A histidine on one of the target's strands marked the site, pairing backbone to backbone with a strand of the starting minibinder amid several arginines. The target was an Ecp2 effector protein domain-containing protein from Aspergillaceae.

Target: MRFLGAWLVGVYAMAVAAVPHVPREILAYRAWDLRLLSTAIPTCNPNDSNIDVSIYHRSGRYDTTCQALEADYNATNVKSLSYKSPSEDDWHDLCMFSTADCSGGKSALLGSITDGWEVCYPYNGFRGWSVVAHGTACV

Starting binder, 68 residues: QYIIFDLKKDKYVEFDGKKWFVLREKKGDKYLYEFLYEDENGTLIDLNTTKKDIKYEVIDEDTIILYL

A model of the two together, with the target as the first chain:
């Protein structure tokens, strides 16, 4: 009385989960970084840079009040934006408004960026912006 | 006037009552540099995007001079 066991040696497709590309650069003494860019095809690769295409750049450690795009910037050349807040212990969100004084409530809120990694979006035409602690409502 | 940054030691340099920062990012085989100062509200303002003709000098890989 014998039975043949076929051992299926499953080749272990180790499911190599695609590791998310986590920004490794910690902003020194800064929690968030906002750039407006003159190109529609910016980099969000941490091994590259948008410095040479940045036409507006602000950074900081704290929440902000409403910030207007300064009148002497030529916003017509803004093609995209990049925003990052990589520290999980000091995570901040970007709020973007159609009004320069961030007024008008929800109808003026063009959007928010709540991803802690560097993200790149087309410029949505915002005129005012603020930075809030992660999870805080923009309005 | 000028500010000397030592990238090995300085997180920022205090000058004229403000904290000043230099950011360095790699692009291809070269480095690009930005200079920021902290305003009264703790927001860092990038000098390169607010003024024309920013002059600076890279002395070596860790030493940068900003001319004001």
């Amino acid at each position: 009385m014998r039975f043949l066991g076929a051992w299926l040696v499953g080749v272990y497709a180790m499911a190599v989960a695609a590791v998310p590309h986590v920004p490794r650069e910690i902003l020194a003494y800064r929690a968030w970084d906002l750039r407006l860019l003159s190109t529609a095809i910016p980099t969000c690769n941490p091994n590259d840079s948008n410095i040479d295409v940045s036409i507006y750049h602000r950074s900081g450690r704290y929440d902000t009040t409403c910030q207007a795009l300064e009148a002497d910037y030529n916003a017509t050349n803004v093609k995209s934006l990049s925003y990052k807040s990589p520290s999980e212990d000091d995570w901040h969100d970007l709020c973007m408004f159609s009004t320069a004084d961030c007024s008008g409530g929800k109808s003026a809120l063009l959007g928010s960026i709540t991803d802690g990694w560097e993200v790149c979006y087309p410029y949505n035409g915002f005129r005012g912006w603020s930075v809030v602690a992660h999870g805080t409502a923009c309005v | 006037q000028y500010i000397i940054f030592d990238l090995k030691k300085d997180k920022y340099v205090e000058f004229d009552g403000k904290k000043w920062f230099v950011l360095r990012e790699k692009k291809g085989d070269k480095y690009l540099y930005e200079f920021l100062y902290e305003d009264e509200n703790g927001t860092l303002i990038d000098l390169n995007t607010t003024k024309k003709d920013i002059k600076y000098e890279v002395i070596d890989e860790d030493t940068i001079i900003l001319y004001l």

All structures and outcomes here were computed, and none was confirmed by experiment. Swaps always refer to binder residues.

## Trial 1: Positions 45 and 46

I45→K + D46→R was predicted to be neutral and was not kept. On the binder's fifth strand, K45 still lay against target R58, now bringing like charges together. R46 kept the backbone pairing with target H57 but traded the side-chain hydrogen bond for one to the backbone of target S54. Gains and losses in the shifted pose may have cancelled.

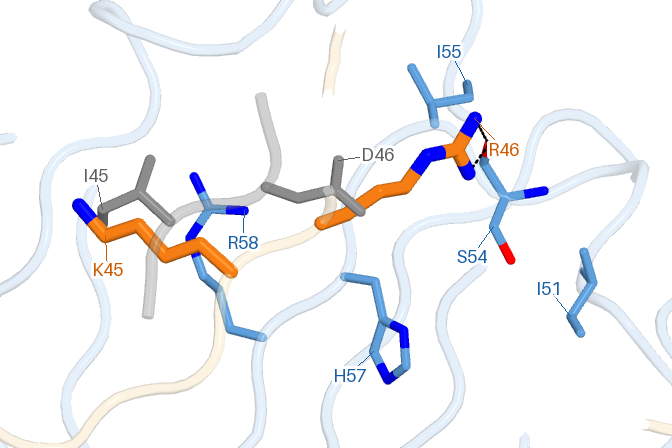
I45→K + D46→R near target S54, H57 and R58, with old side chains gray, new ones orange and target residues blue. Throughout, dashed lines are the polar contacts of just the one model drawn; a bond that most other predictions lack is treated as absent in the text.

## Trial 2: Positions 23 and 46

L23→D + D46→Y left predicted binding about the same, so the starting design stayed. On the third strand, D23 replaced leucine's packing against target R30 with a salt bridge. Y46 gave up its hydrogen bonds to target H57 but formed others to R30 and S59, perhaps an even exchange.

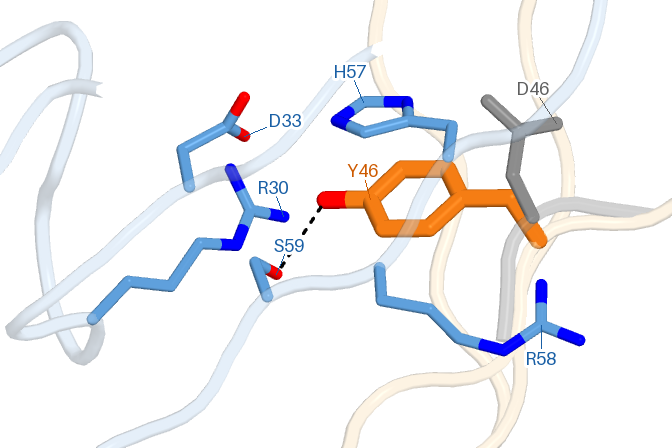
D46→Y beside target R30, H57 and S59.

## Trial 3: Positions 11 and 34

K11→Q + E34→Q was predicted to be tolerated, without displacing the starting design. The pose shifted, and loop residue 11 left target Y29 for target P23, R24 and E25. On the fourth strand, Q34 held target R35 by a hydrogen bond in place of a salt bridge, suggesting that the charge was dispensable.

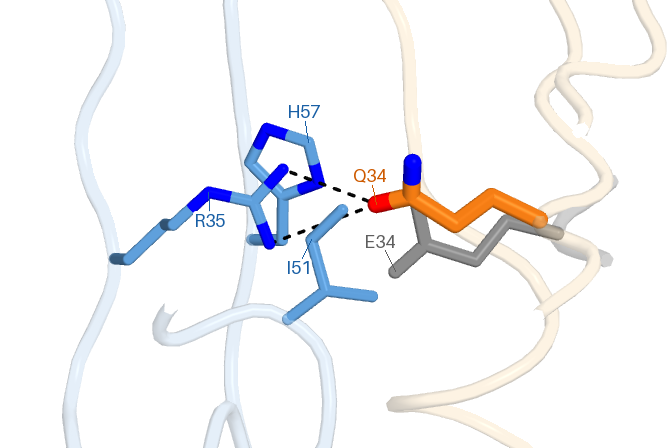
E34→Q near target R35, I51 and H57, with the old binder laid onto the new pose.

## Trial 4: Positions 32 and 34

With L32→F + E34→L, predicted binding was weaker. Both residues still touched target I51, but F32 lost target D52, and L34 could not bond to target R35 or H57. Leaving that arginine without its polar partner was a plausible cost, although the two swaps were not separated.

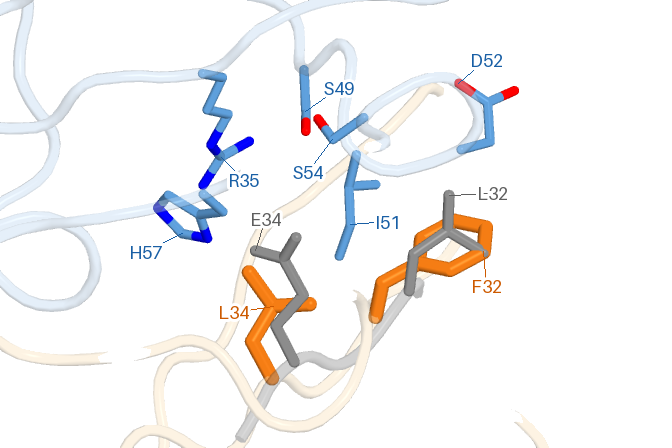
L32→F + E34→L around target R35, I51, D52 and H57.

## Trial 5: Positions 41 and 49

N41→W + T49→E brought a large predicted loss. Loop residue 41 only grazed target Y62 in either form. T49 had rested on target I55 and Y56, whereas E49 bonded to the backbone of target H57 and formed a salt bridge with R58. The pose moved, and binder D46 lost its backbone pairing. Trial 2 had absorbed the loss of that bond, so losing threonine's packing may also have mattered.

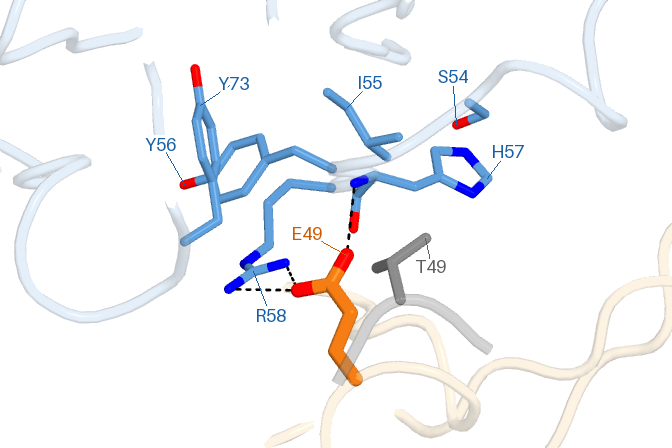
T49→E among target I55, Y56, H57 and R58.

## Trial 6: Positions 34 and 41

E34→N + N41→V was predicted to be neutral and was set aside. Like glutamine earlier, N34 replaced the salt bridge to target R35 with a hydrogen bond and stayed against target I51. V41 hardly reached target Y62. An uncharged polar partner again seemed enough for the arginine.

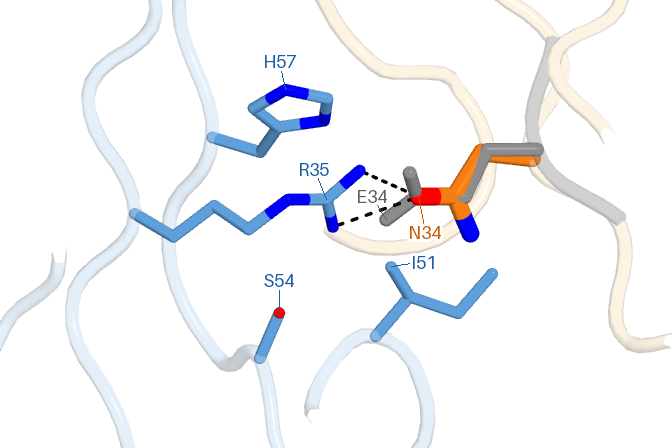
E34→N next to target R35, I51 and H57.

## Trial 7: Positions 11 and 46

K11→Y + D46→N was predicted to be deleterious. Y11 extended lysine's contact with target Y29 to target R24, E25 and I26, while N46 preserved aspartate's bonds to target H57. The pose shifted, but the contacts did not explain the loss.

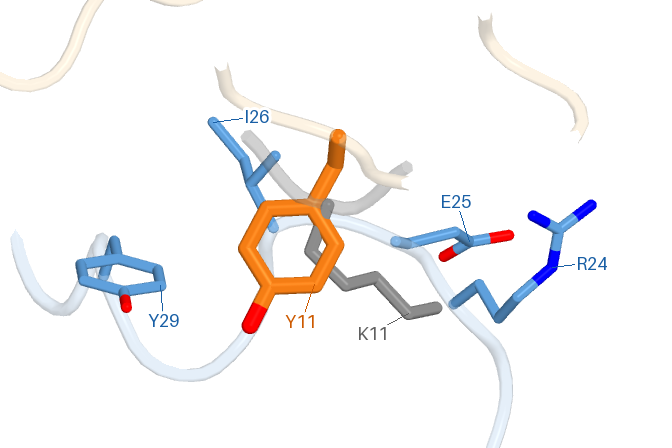
K11→Y against target R24, E25, I26 and Y29.

## Trial 8: Positions 21 and 23

F21→Y + L23→N gave a predicted gain and became the best design so far. Y21 lay against target Y29 as phenylalanine had, while N23 gave up leucine's packing on target R30 and only brushed its surroundings. A more polar third strand may have suited the shifted pose, but no contact clearly accounted for the gain. Both swaps were carried forward.

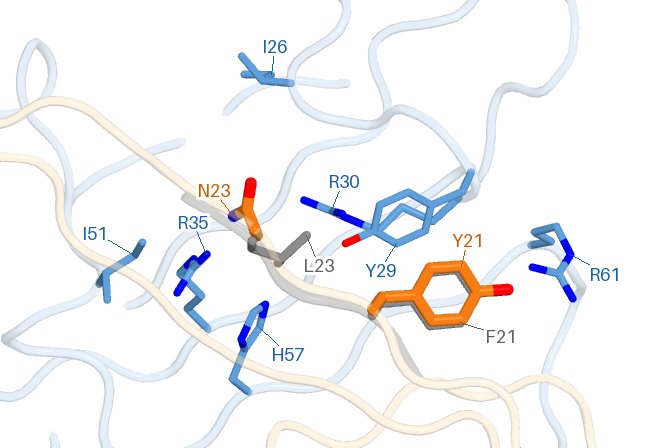
F21→Y + L23→N near target I26, Y29 and R30.

## Trial 9: Positions 25 and 34

E25→D + E34→D weakened predicted binding. The shorter acids kept their partners: target S49 and I51 for D25, and target R35, I51 and H57 for D34. However, binder T43 came away from target R58, and binder T49 from target I55. Holding the same partners with less reach may have pulled the binder out of position.

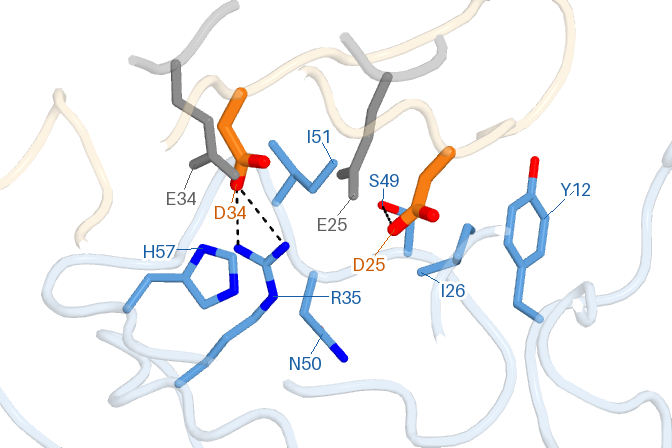
E25→D + E34→D facing target R35, S49, I51 and H57.

## Trial 10: Positions 12 and 50

Y12→P + T50→E was predicted to be advantageous, and both swaps joined the best design so far. Neither loop position had touched the target steadily. Now P12 rested on target Y29, and E50 formed a salt bridge with target R58, to which binder T49 lost a hydrogen bond. Either swap could have helped: proline packs well on aromatic rings, and this glutamate, unlike that in trial 5, reached the arginine without sacrificing threonine's packing.

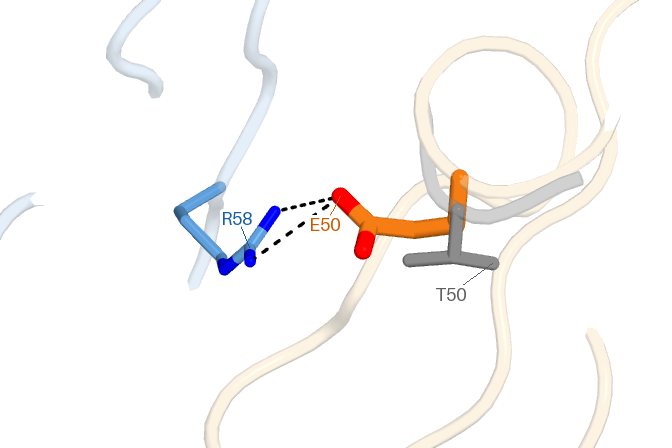
T50→E beside target R58.

## Trial 11: Positions 12 and 46

P12→Y + D46→P was predicted to be damaging. Restoring tyrosine removed the contact of position 12 with target Y29. P46, lacking both an amide hydrogen and a polar side chain, touched target H57 without hydrogen bonding, and binder T49 came off target S54, I55 and Y56. Either disruption could have contributed.

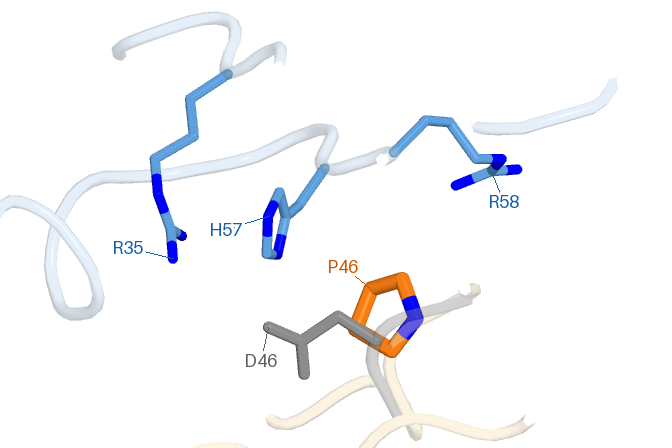
D46→P near target R35, H57 and R58.

## Trial 12: Positions 36 and 44

L36→Q + L44→R produced a predicted loss. Q36 hydrogen-bonded to target S59, where leucine had only skimmed target R30 and H57. R44 kept its backbone pairing with S59 but moved its side chain from that serine to target Y29. The new polar bonds may not have repaid the cost of shedding water.

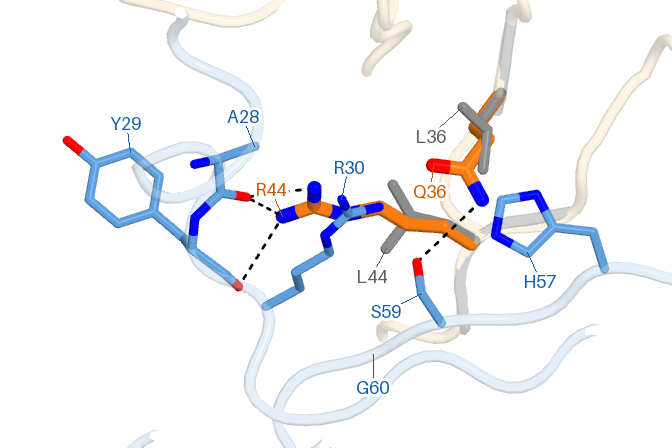
L36→Q + L44→R among target Y29, R30, H57 and S59.

## Trial 13: Positions 36 and 42

After L36→W + G42→Y, predicted binding was weaker. Both positions had made only marginal contact, and now W36 leaned on target R30 and H57, and Y42 on target Y62. The added contacts did not explain the result, though replacing a glycine can strain a backbone.

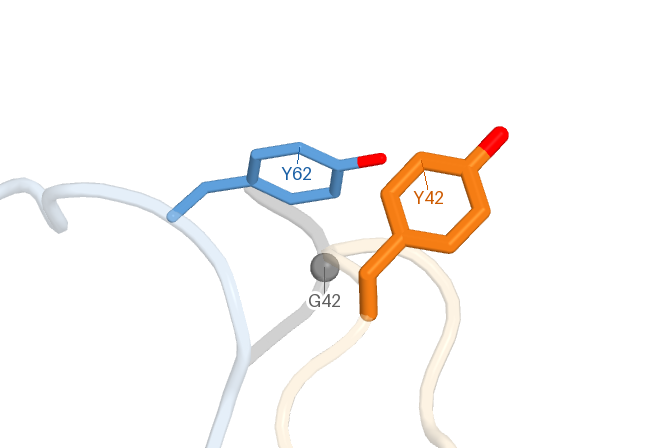
G42→Y next to target Y62.

## Trial 14: Positions 27 and 44

K27→H + L44→E was predicted to be deleterious. From the third strand, K27 had lain along an acidic target loop, touching D48, bonding to the S49 backbone and forming a salt bridge with D52. H27 scarcely reached it. E44 added a salt bridge to target R30 and a hydrogen bond to target S59, apparently too little to compensate.

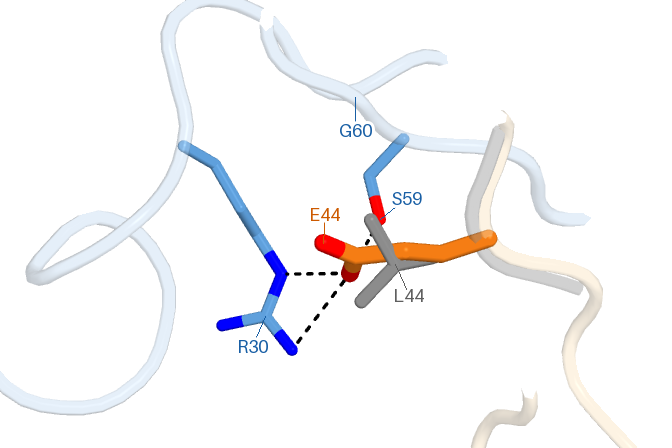
L44→E beside target R30, S59 and G60.

## Trial 15: Positions 11 and 27

K11→W + K27→T led to weaker predicted binding. W11 settled on target Y29, which lysine now only grazed. T27 hydrogen-bonded to target D48 but lost target S49 and D52. Together with trial 14, this suggested that the acidic loop preferred a long, positive side chain.

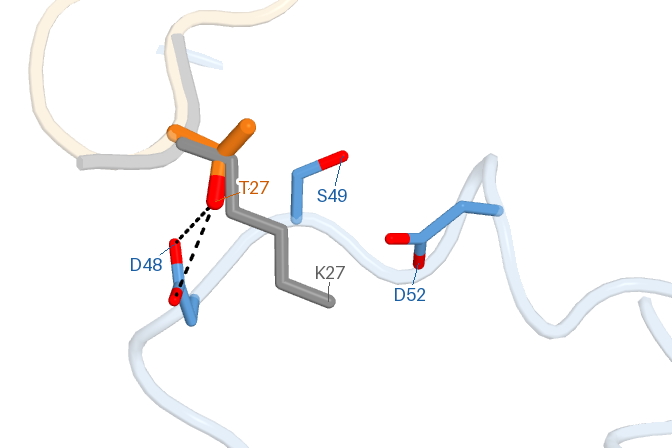
K27→T facing target D48, S49 and D52.

## Trial 16: Positions 25 and 32

E25→N + L32→Y was predicted to be damaging. Y32 retained leucine's contacts with target I51 and D52. N25 still touched I51 but lost target S49, as did binder K27, despite a new salt bridge to target D48. A looser hold on the serine was a plausible cause.

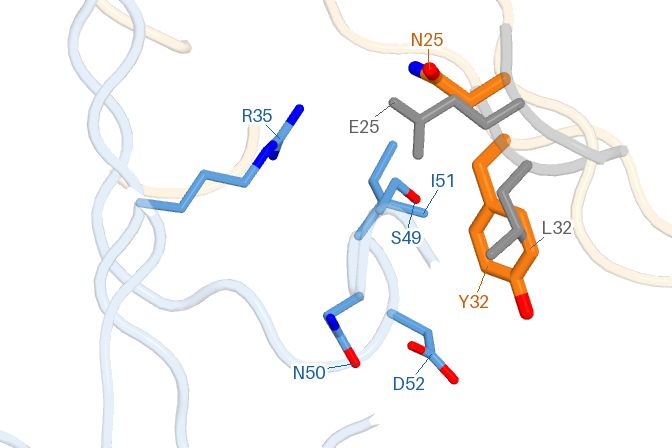
E25→N + L32→Y around target S49, I51 and D52.

## The resulting design

The best design overall came from trial 10 and carried Y12→P + F21→Y + L23→N + T50→E. Its predicted binding was stronger than the starting design's, and its interface was modelled with confidence.

Final binder: QYIIFDLKKDKPVEFDGKKWYVNREKKGDKYLYEFLYEDENGTLIDLNTEKKDIKYEVIDEDTIILYL

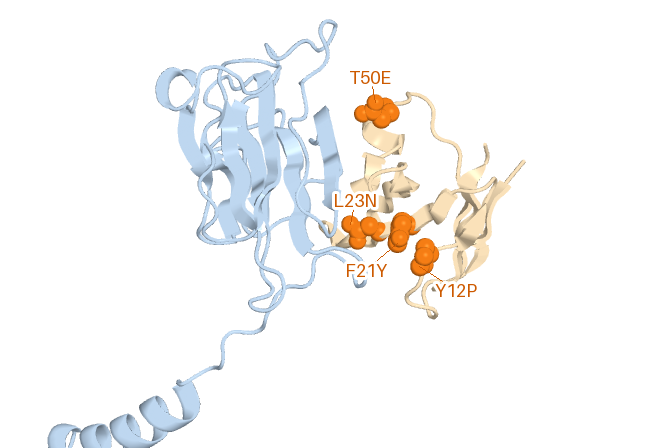
The final complex, with the target pale blue, the binder pale orange and side chains that differ from the start as orange spheres.

## What the predictions favored

The predictions favored a binder strand paired through positions 44 and 46 with target S59 and H57, with binder T43 and I45 against target R58. Just beyond it, they favored threonine at 49 on target S54 to Y56, and an acid at 50 for R58. The target's loop from D48 to D52 was best served by binder glutamate at 25, lysine at 27 and leucine at 32, while target R35 accepted glutamate or an amide at 34. Near target Y29, the preferred binder had proline at 12, tyrosine at 21 and asparagine at 23.

Choices to avoid, judged by predicted losses, included shorter residues at 25 or 27, aromatics at 11 or 32, leucine at 34, proline at 46, charges at 44 and replacements for binder L36 or G42. Glutamate at 49 with tryptophan at 41 fared worst. Because every swap came with a partner, each single-position preference remained an inference.